# Substitutions in a minibinder against a bacterial sporulation protein

The target was a sporulation protein from the Terrabacteria group, or possibly one domain of it: MMKTMDQTLGYLRETLSNYTEDHSEGRNLYKKLKEGAYTSEASFVRDLNQREIHFLNHMLPKEINYAKEEQDEKRAHELNEVFELLF

The starting design was a 90-residue minibinder: SYDKLKNFSPEAQKKAYELLRLIEEFQDTFSEESLLRMKSVNRILRRGLEQDNGDAESVNALIDAIIAEAKKVLPPEEFEYMRKRLAEIQ

The predicted pose of the binder on its target:
């Protein structure tokens, strides 16, 4: 089953919905996730440009830490699965 | 994300940027399954480039650590491609 892949990108999309008004990269990433038919978080990350990767490298540690502070371990885990594909 | 690279020696900066360019090439060419398996390689890369004052020898050691981890997680054909490409870093 592809349970973790669906959940991972779903958590990312939900998080990005808060970044669409003030950040062009957040808007672009949200649109890609909403409109794209990605089969895995790896296929999603492969489709990113340098500016989008830079944005996620900045955003994800903050959002992962925030999820941990709220004791939302599932959200922290799923966002971290995306973060670990970034370089 | 790699803001500390500006503090590396000039030789280390050149090596680190060459390394990052090759990792991007591997991200573009390897199978999706292999990219998922490379999360441990990415952690090693990130930790190695976040040090305060890297020199060329520390980047060489990082490349060796990446090769060692990649051997554990990648299929032989992709591993050999990565190893050969990383060996080209001067």

The site took in the target's Thr39 to Arg46 and its C-terminal stretch, Glu81 to Phe87. The binder's third helix lay across both segments, while its second helix met target Phe87 and Arg46. Nothing was measured in an assay; all structures and effects on binding were computed.

## The polar face of helix 3

The first trial changed binder arginine 46 to leucine. All told, this variant was predicted to bind far more weakly than the starting design. The arginine, in helix 3, had rested against target Phe83 and hydrogen bonded to the backbone of target Leu86. Leucine might suit an aromatic neighbour, but its side chain cannot donate that bond. The variant could not be placed reliably on the target, so this explanation was an inference from the old contacts.

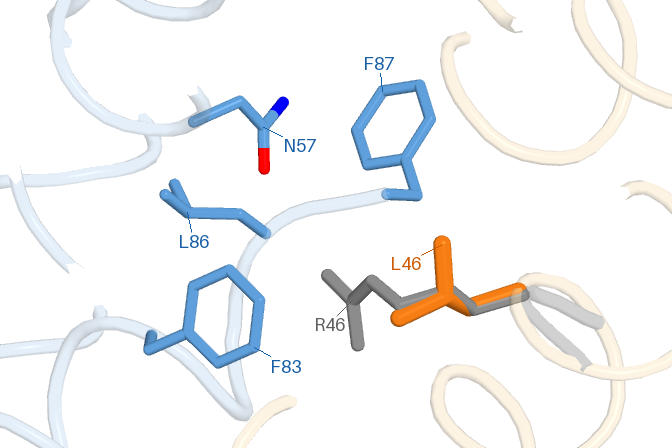
Binder arginine 46 (gray) to leucine (orange), overlaid on the earlier design's pose, with target Asn57, Phe83, Leu86 and Phe87 in blue. Each close-up shows one of several predicted models, with close polar atoms joined by dashes; the text goes by what most predictions agree on, which may be fewer bonds.

The next trial changed binder arginine 46 to valine. According to the prediction, it bound far worse than the starting design, and no dependable binding geometry emerged. Valine is nonpolar and shorter than leucine, so it probably gave up reach toward target Phe83 along with the hydrogen bond.

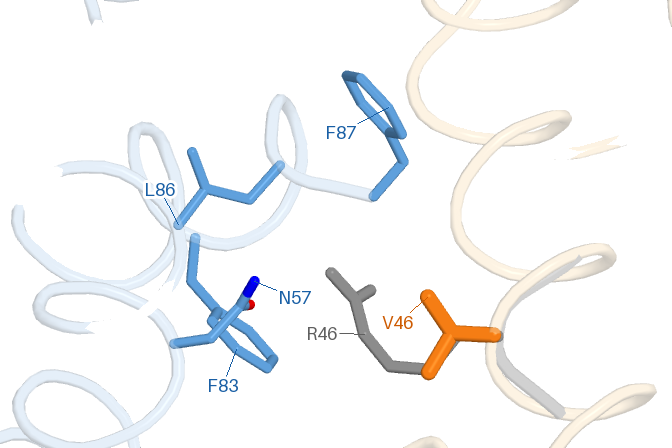
Binder arginine 46 to valine, overlaid on the earlier pose, with target Asn57, Phe83, Leu86 and Phe87.

Near the beginning of helix 3, binder glutamate 32 was changed to arginine. The modelled complex was likely looser than with the starting design. The glutamate had hydrogen bonded to target Thr39 and Ser40 and touched Ser43. The new contacts were uncertain, but a long, positive hydrogen bond donor was plausibly a poor replacement for an acceptor facing that loop.

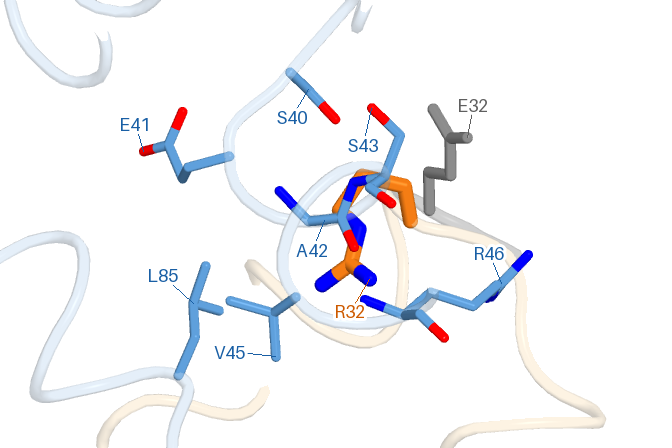
Binder glutamate 32 to arginine, overlaid on the earlier pose, with target residues including Ser40, Ala42 and Ser43.

Changing binder arginine 43 to tyrosine had an unfavorable predicted effect on binding relative to the start. This helix 3 arginine had formed a salt bridge with target Glu84, which a neutral tyrosine cannot reproduce. Loss of the charge pair was the likely cause, although the variant's placement was too doubtful to show what the ring did.

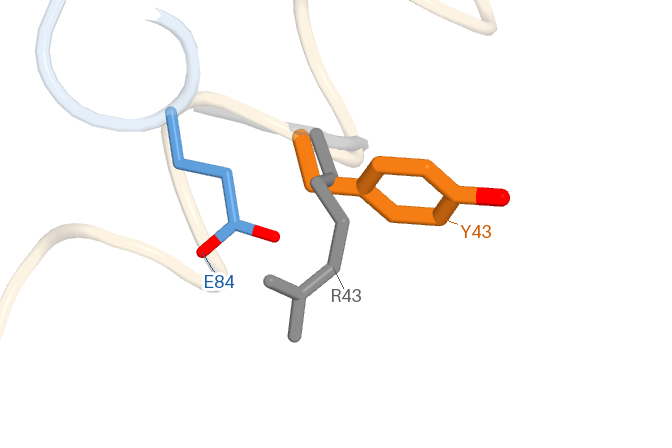
Binder arginine 43 to tyrosine, with target Glu84.

## Around the target's C-terminal stretch

In helix 2, binder leucine 20 was changed to isoleucine. Overall, the variant was expected to bind about as well as the starting design, which remained the best design so far. Both side chains only grazed target Phe87, so moving a methyl branch apparently mattered little.

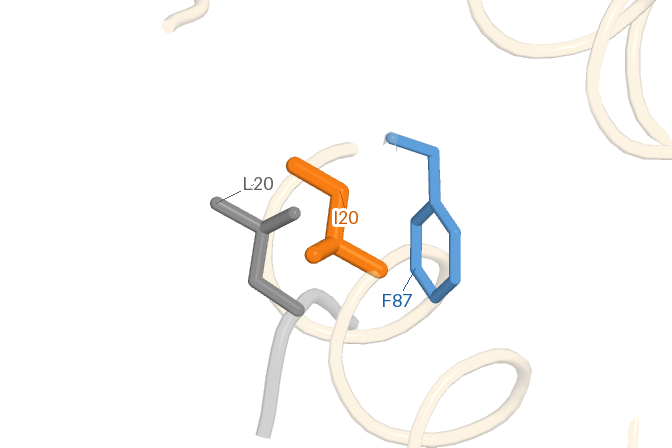
Binder leucine 20 to isoleucine, with target Phe87.

Back in helix 3, binder asparagine 42 was changed to lysine. The prediction had it binding worse than the starting design. The asparagine had hydrogen bonded to the backbone of target Glu84 and Leu85. A short amide suits such close backbone contacts, and lysine may have overshot them, though there was no trustworthy model of the new complex to check this against.

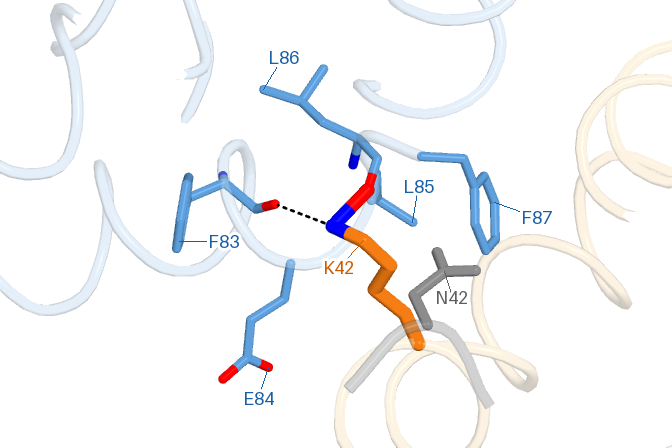
Binder asparagine 42 to lysine, with target Phe83 through Phe87.

Another trial changed binder arginine 46 to isoleucine. The resulting complex was predicted to be far looser than the starting one, and its arrangement was unresolved. Leucine, valine and isoleucine had now fared alike. That suggested aliphatic bulk near target Phe83 could not replace a long, charged side chain able to bond to the backbone of target Leu86.

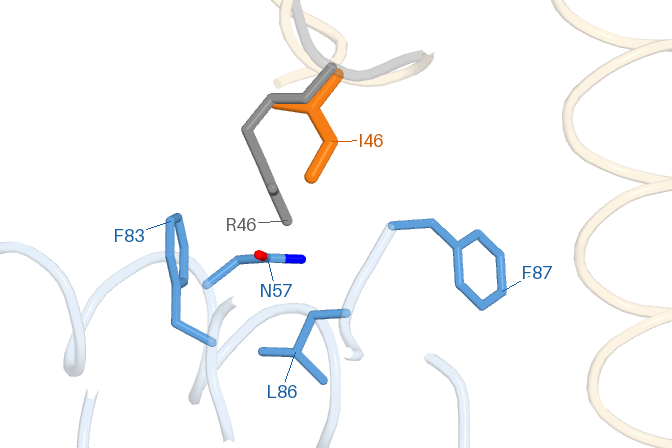
Binder arginine 46 to isoleucine, overlaid on the earlier pose, with target Asn57, Phe83, Leu86 and Phe87.

For binder leucine 20 to serine, the computed effect was roughly neutral against the start, and the substitution was not kept. The small serine made no lasting contact with the target. Binder Glu24 lost its packing against target Phe87 while binder Asn42 gained contact with that residue, changes that may have offset each other.

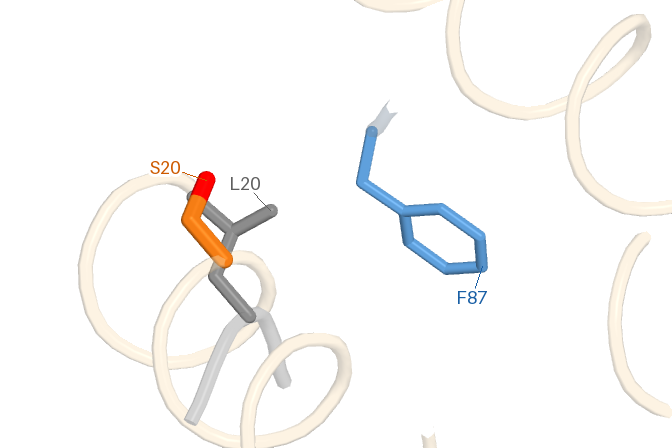
Binder leucine 20 to serine, with target Phe87.

In the middle of helix 3, binder lysine 39 was changed to isoleucine. All told, predicted binding was far weaker than for the starting design. The lysine had linked both segments of the site through salt bridges to target Glu41 and Glu81. It had also hydrogen bonded to the Glu81 backbone and lain against target Glu84 and Leu85. The variant had no convincing docked position, but isoleucine presumably left this acidic patch without its positive partner.

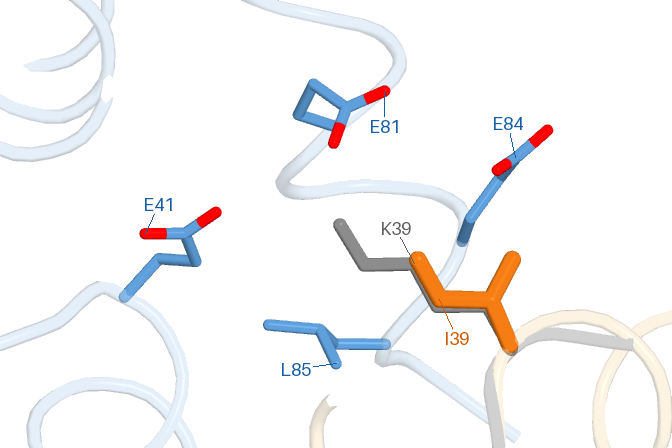
Binder lysine 39 to isoleucine, overlaid on the earlier pose, with target Glu41, Glu81, Glu84 and Leu85.

## The binder's loops

Near the N-terminus, binder tyrosine 2 was changed to valine. According to the prediction, it bound much like the starting design, so the tyrosine stayed. Its ring had leaned on target Phe87, whereas valine kept no steady contact. That piece of packing therefore seemed dispensable.

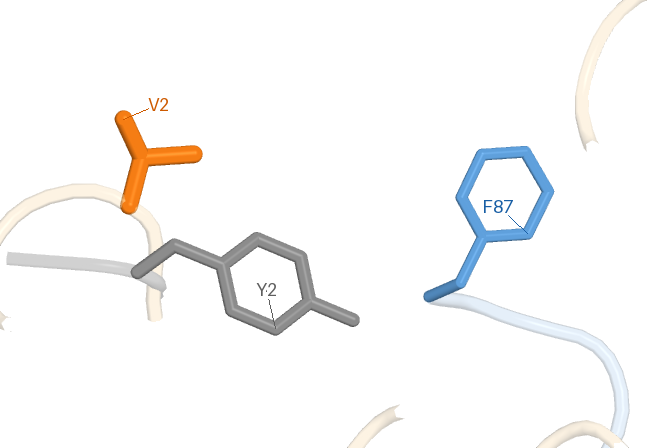
Binder tyrosine 2 to valine, with target Phe87.

Between helices 2 and 3, binder serine 31 was changed to asparagine. The modelled complex was about as tight as the starting one, and the substitution was not carried forward. Each of these small polar residues merely brushed target Arg46, consistent with a peripheral position.

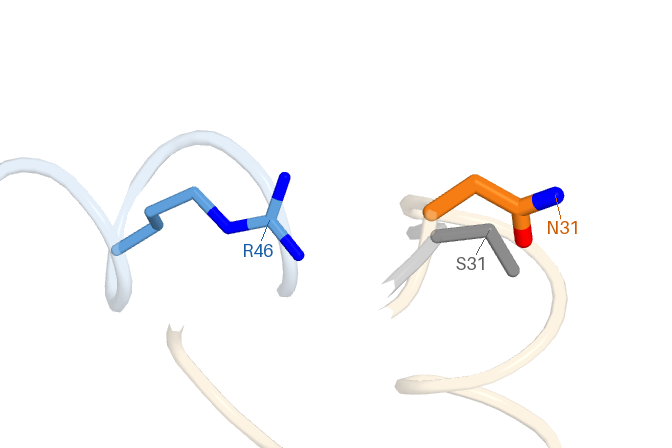
Binder serine 31 to asparagine, with target Arg46.

## Along helix 2

The next trial changed binder isoleucine 23 to methionine. Its predicted effect on binding was strongly favorable, and it replaced the start as the best design so far. Both side chains packed against target Phe87, and with methionine present, binder Asn42 met that residue too. Methionine is flexible and lacks isoleucine's branch next to the backbone, so it may have let the ring settle more snugly between the helices. The contacts alone did not explain the size of the gain.

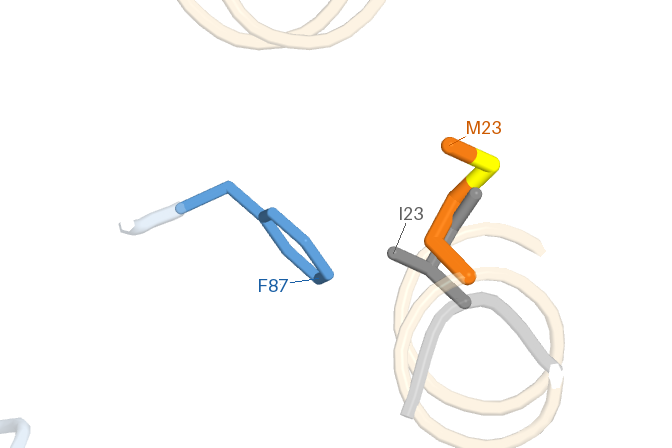
Binder isoleucine 23 to methionine, with target Phe87.

With Met23 retained, binder glutamate 24 was changed to arginine. On the whole, this variant was predicted to bind more strongly than the Met23 design, and it became the best design so far. Glutamate had only rested against target Phe87; arginine kept that contact and added a hydrogen bond to its backbone. Binder Leu35 also gained packing against target Ala42. Since Phe87 ended the modelled target chain, a positive donor plausibly suited its backbone oxygens better than an acid did.

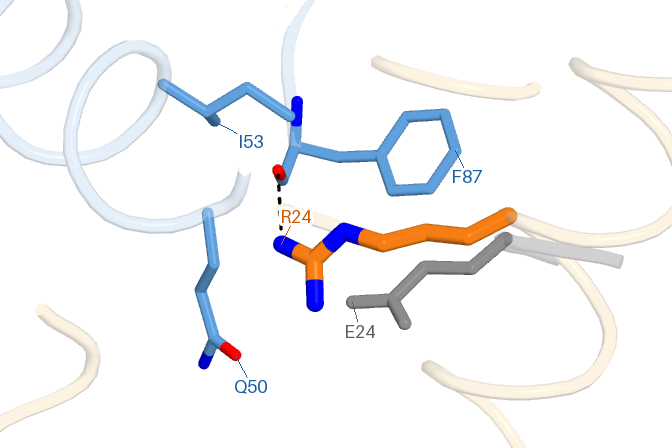
Binder glutamate 24 to arginine, with target Gln50, Ile53 and Phe87.

On top of Met23 and Arg24, binder aspartate 28 was changed to lysine. The complex was predicted to be tighter than with the best design so far, and the substitution was carried forward. Lysine, like aspartate, only skimmed target Arg46, so the direct contact offered no explanation. Elsewhere, binder Arg24 traded its hydrogen bond to target Phe87 for bonds to the backbone of target Val45, Arg46 and Leu48, and binder Glu32 lost its bond to target Thr39. One possibility was that removing a negative charge a helical turn from Arg24 freed the arginine to reorient.

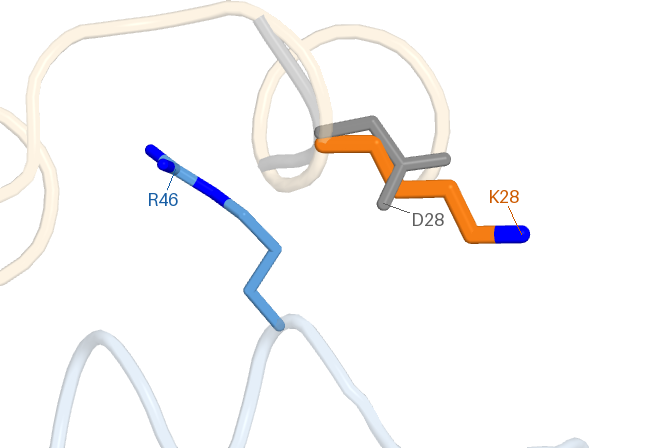
Binder aspartate 28 to lysine, with target Arg46.

Changing binder alanine 16 to valine was computed to be about neutral for binding relative to the design with Met23, Arg24 and Lys28. Neither residue held any persistent contact with the target, so the added bulk probably had no bearing on the interface. Alanine was retained.

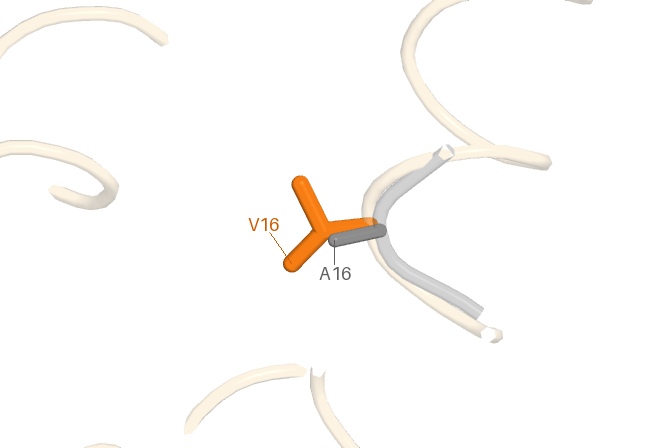
Binder alanine 16 to valine, with no target residue near enough to be drawn.

Binder methionine 23 was then changed to leucine. All told, the variant was expected to bind about the same as the best design so far, and methionine stayed. Leucine still sat against target Phe87, although binder Leu36 lost contact with target Ala42 and binder Lys39 lost its salt bridge to target Glu41. Leucine also lacks a branch next to the backbone, which supported the idea that shape mattered more here than methionine's sulfur.

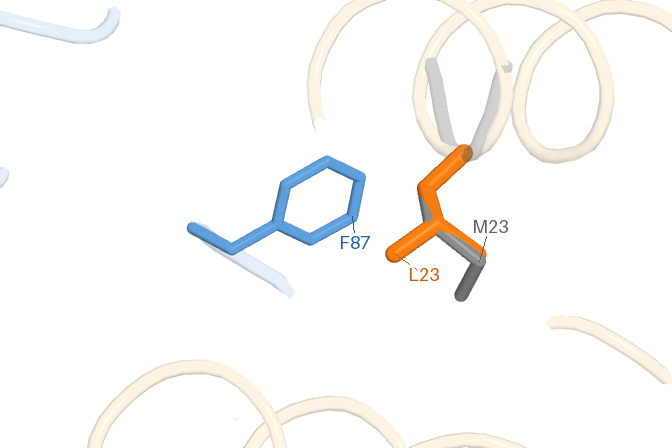
Binder methionine 23 to leucine, with target Phe87.

## The interface as a whole

The best design overall combined isoleucine 23 to methionine, glutamate 24 to arginine and aspartate 28 to lysine. It was predicted to bind far better than the start, with a confidently modelled interface.

Its sequence was: SYDKLKNFSPEAQKKAYELLRLMREFQKTFSEESLLRMKSVNRILRRGLEQDNGDAESVNALIDAIIAEAKKVLPPEEFEYMRKRLAEIQ

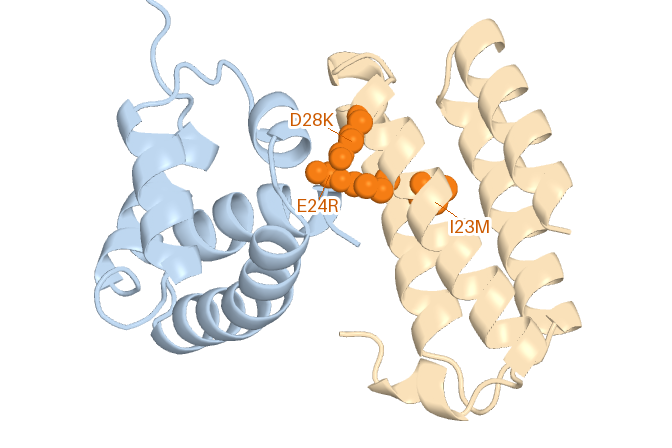
The whole final complex, with the target in pale blue, the binder in pale orange and side chains that differ from the start as orange spheres.

On binder helix 3, the predictions favored a matched polar face: Lys39 and Arg43 against the target's glutamates, Asn42 and Arg46 against its C-terminal backbone, and Glu32 beside target Ser40. Binder Leu35, Leu36 and Leu45 added packing, and the backbones of binder Gln27 and Phe30 held target Arg46, though none of these positions was varied.

On binder helix 2, they favored methionine or leucine at position 23 against target Phe87, arginine at 24 to reach the target's backbone, and lysine over aspartate at 28, tested only with Arg24 present. Binder positions 2, 16, 20 and 31 tolerated the substitutions tried. The predictions argued against arginine at binder position 32, lysine at 42 and tyrosine at 43, and most strongly against isoleucine at 23 or an aliphatic residue in place of the long, positive side chains at 39 and 46.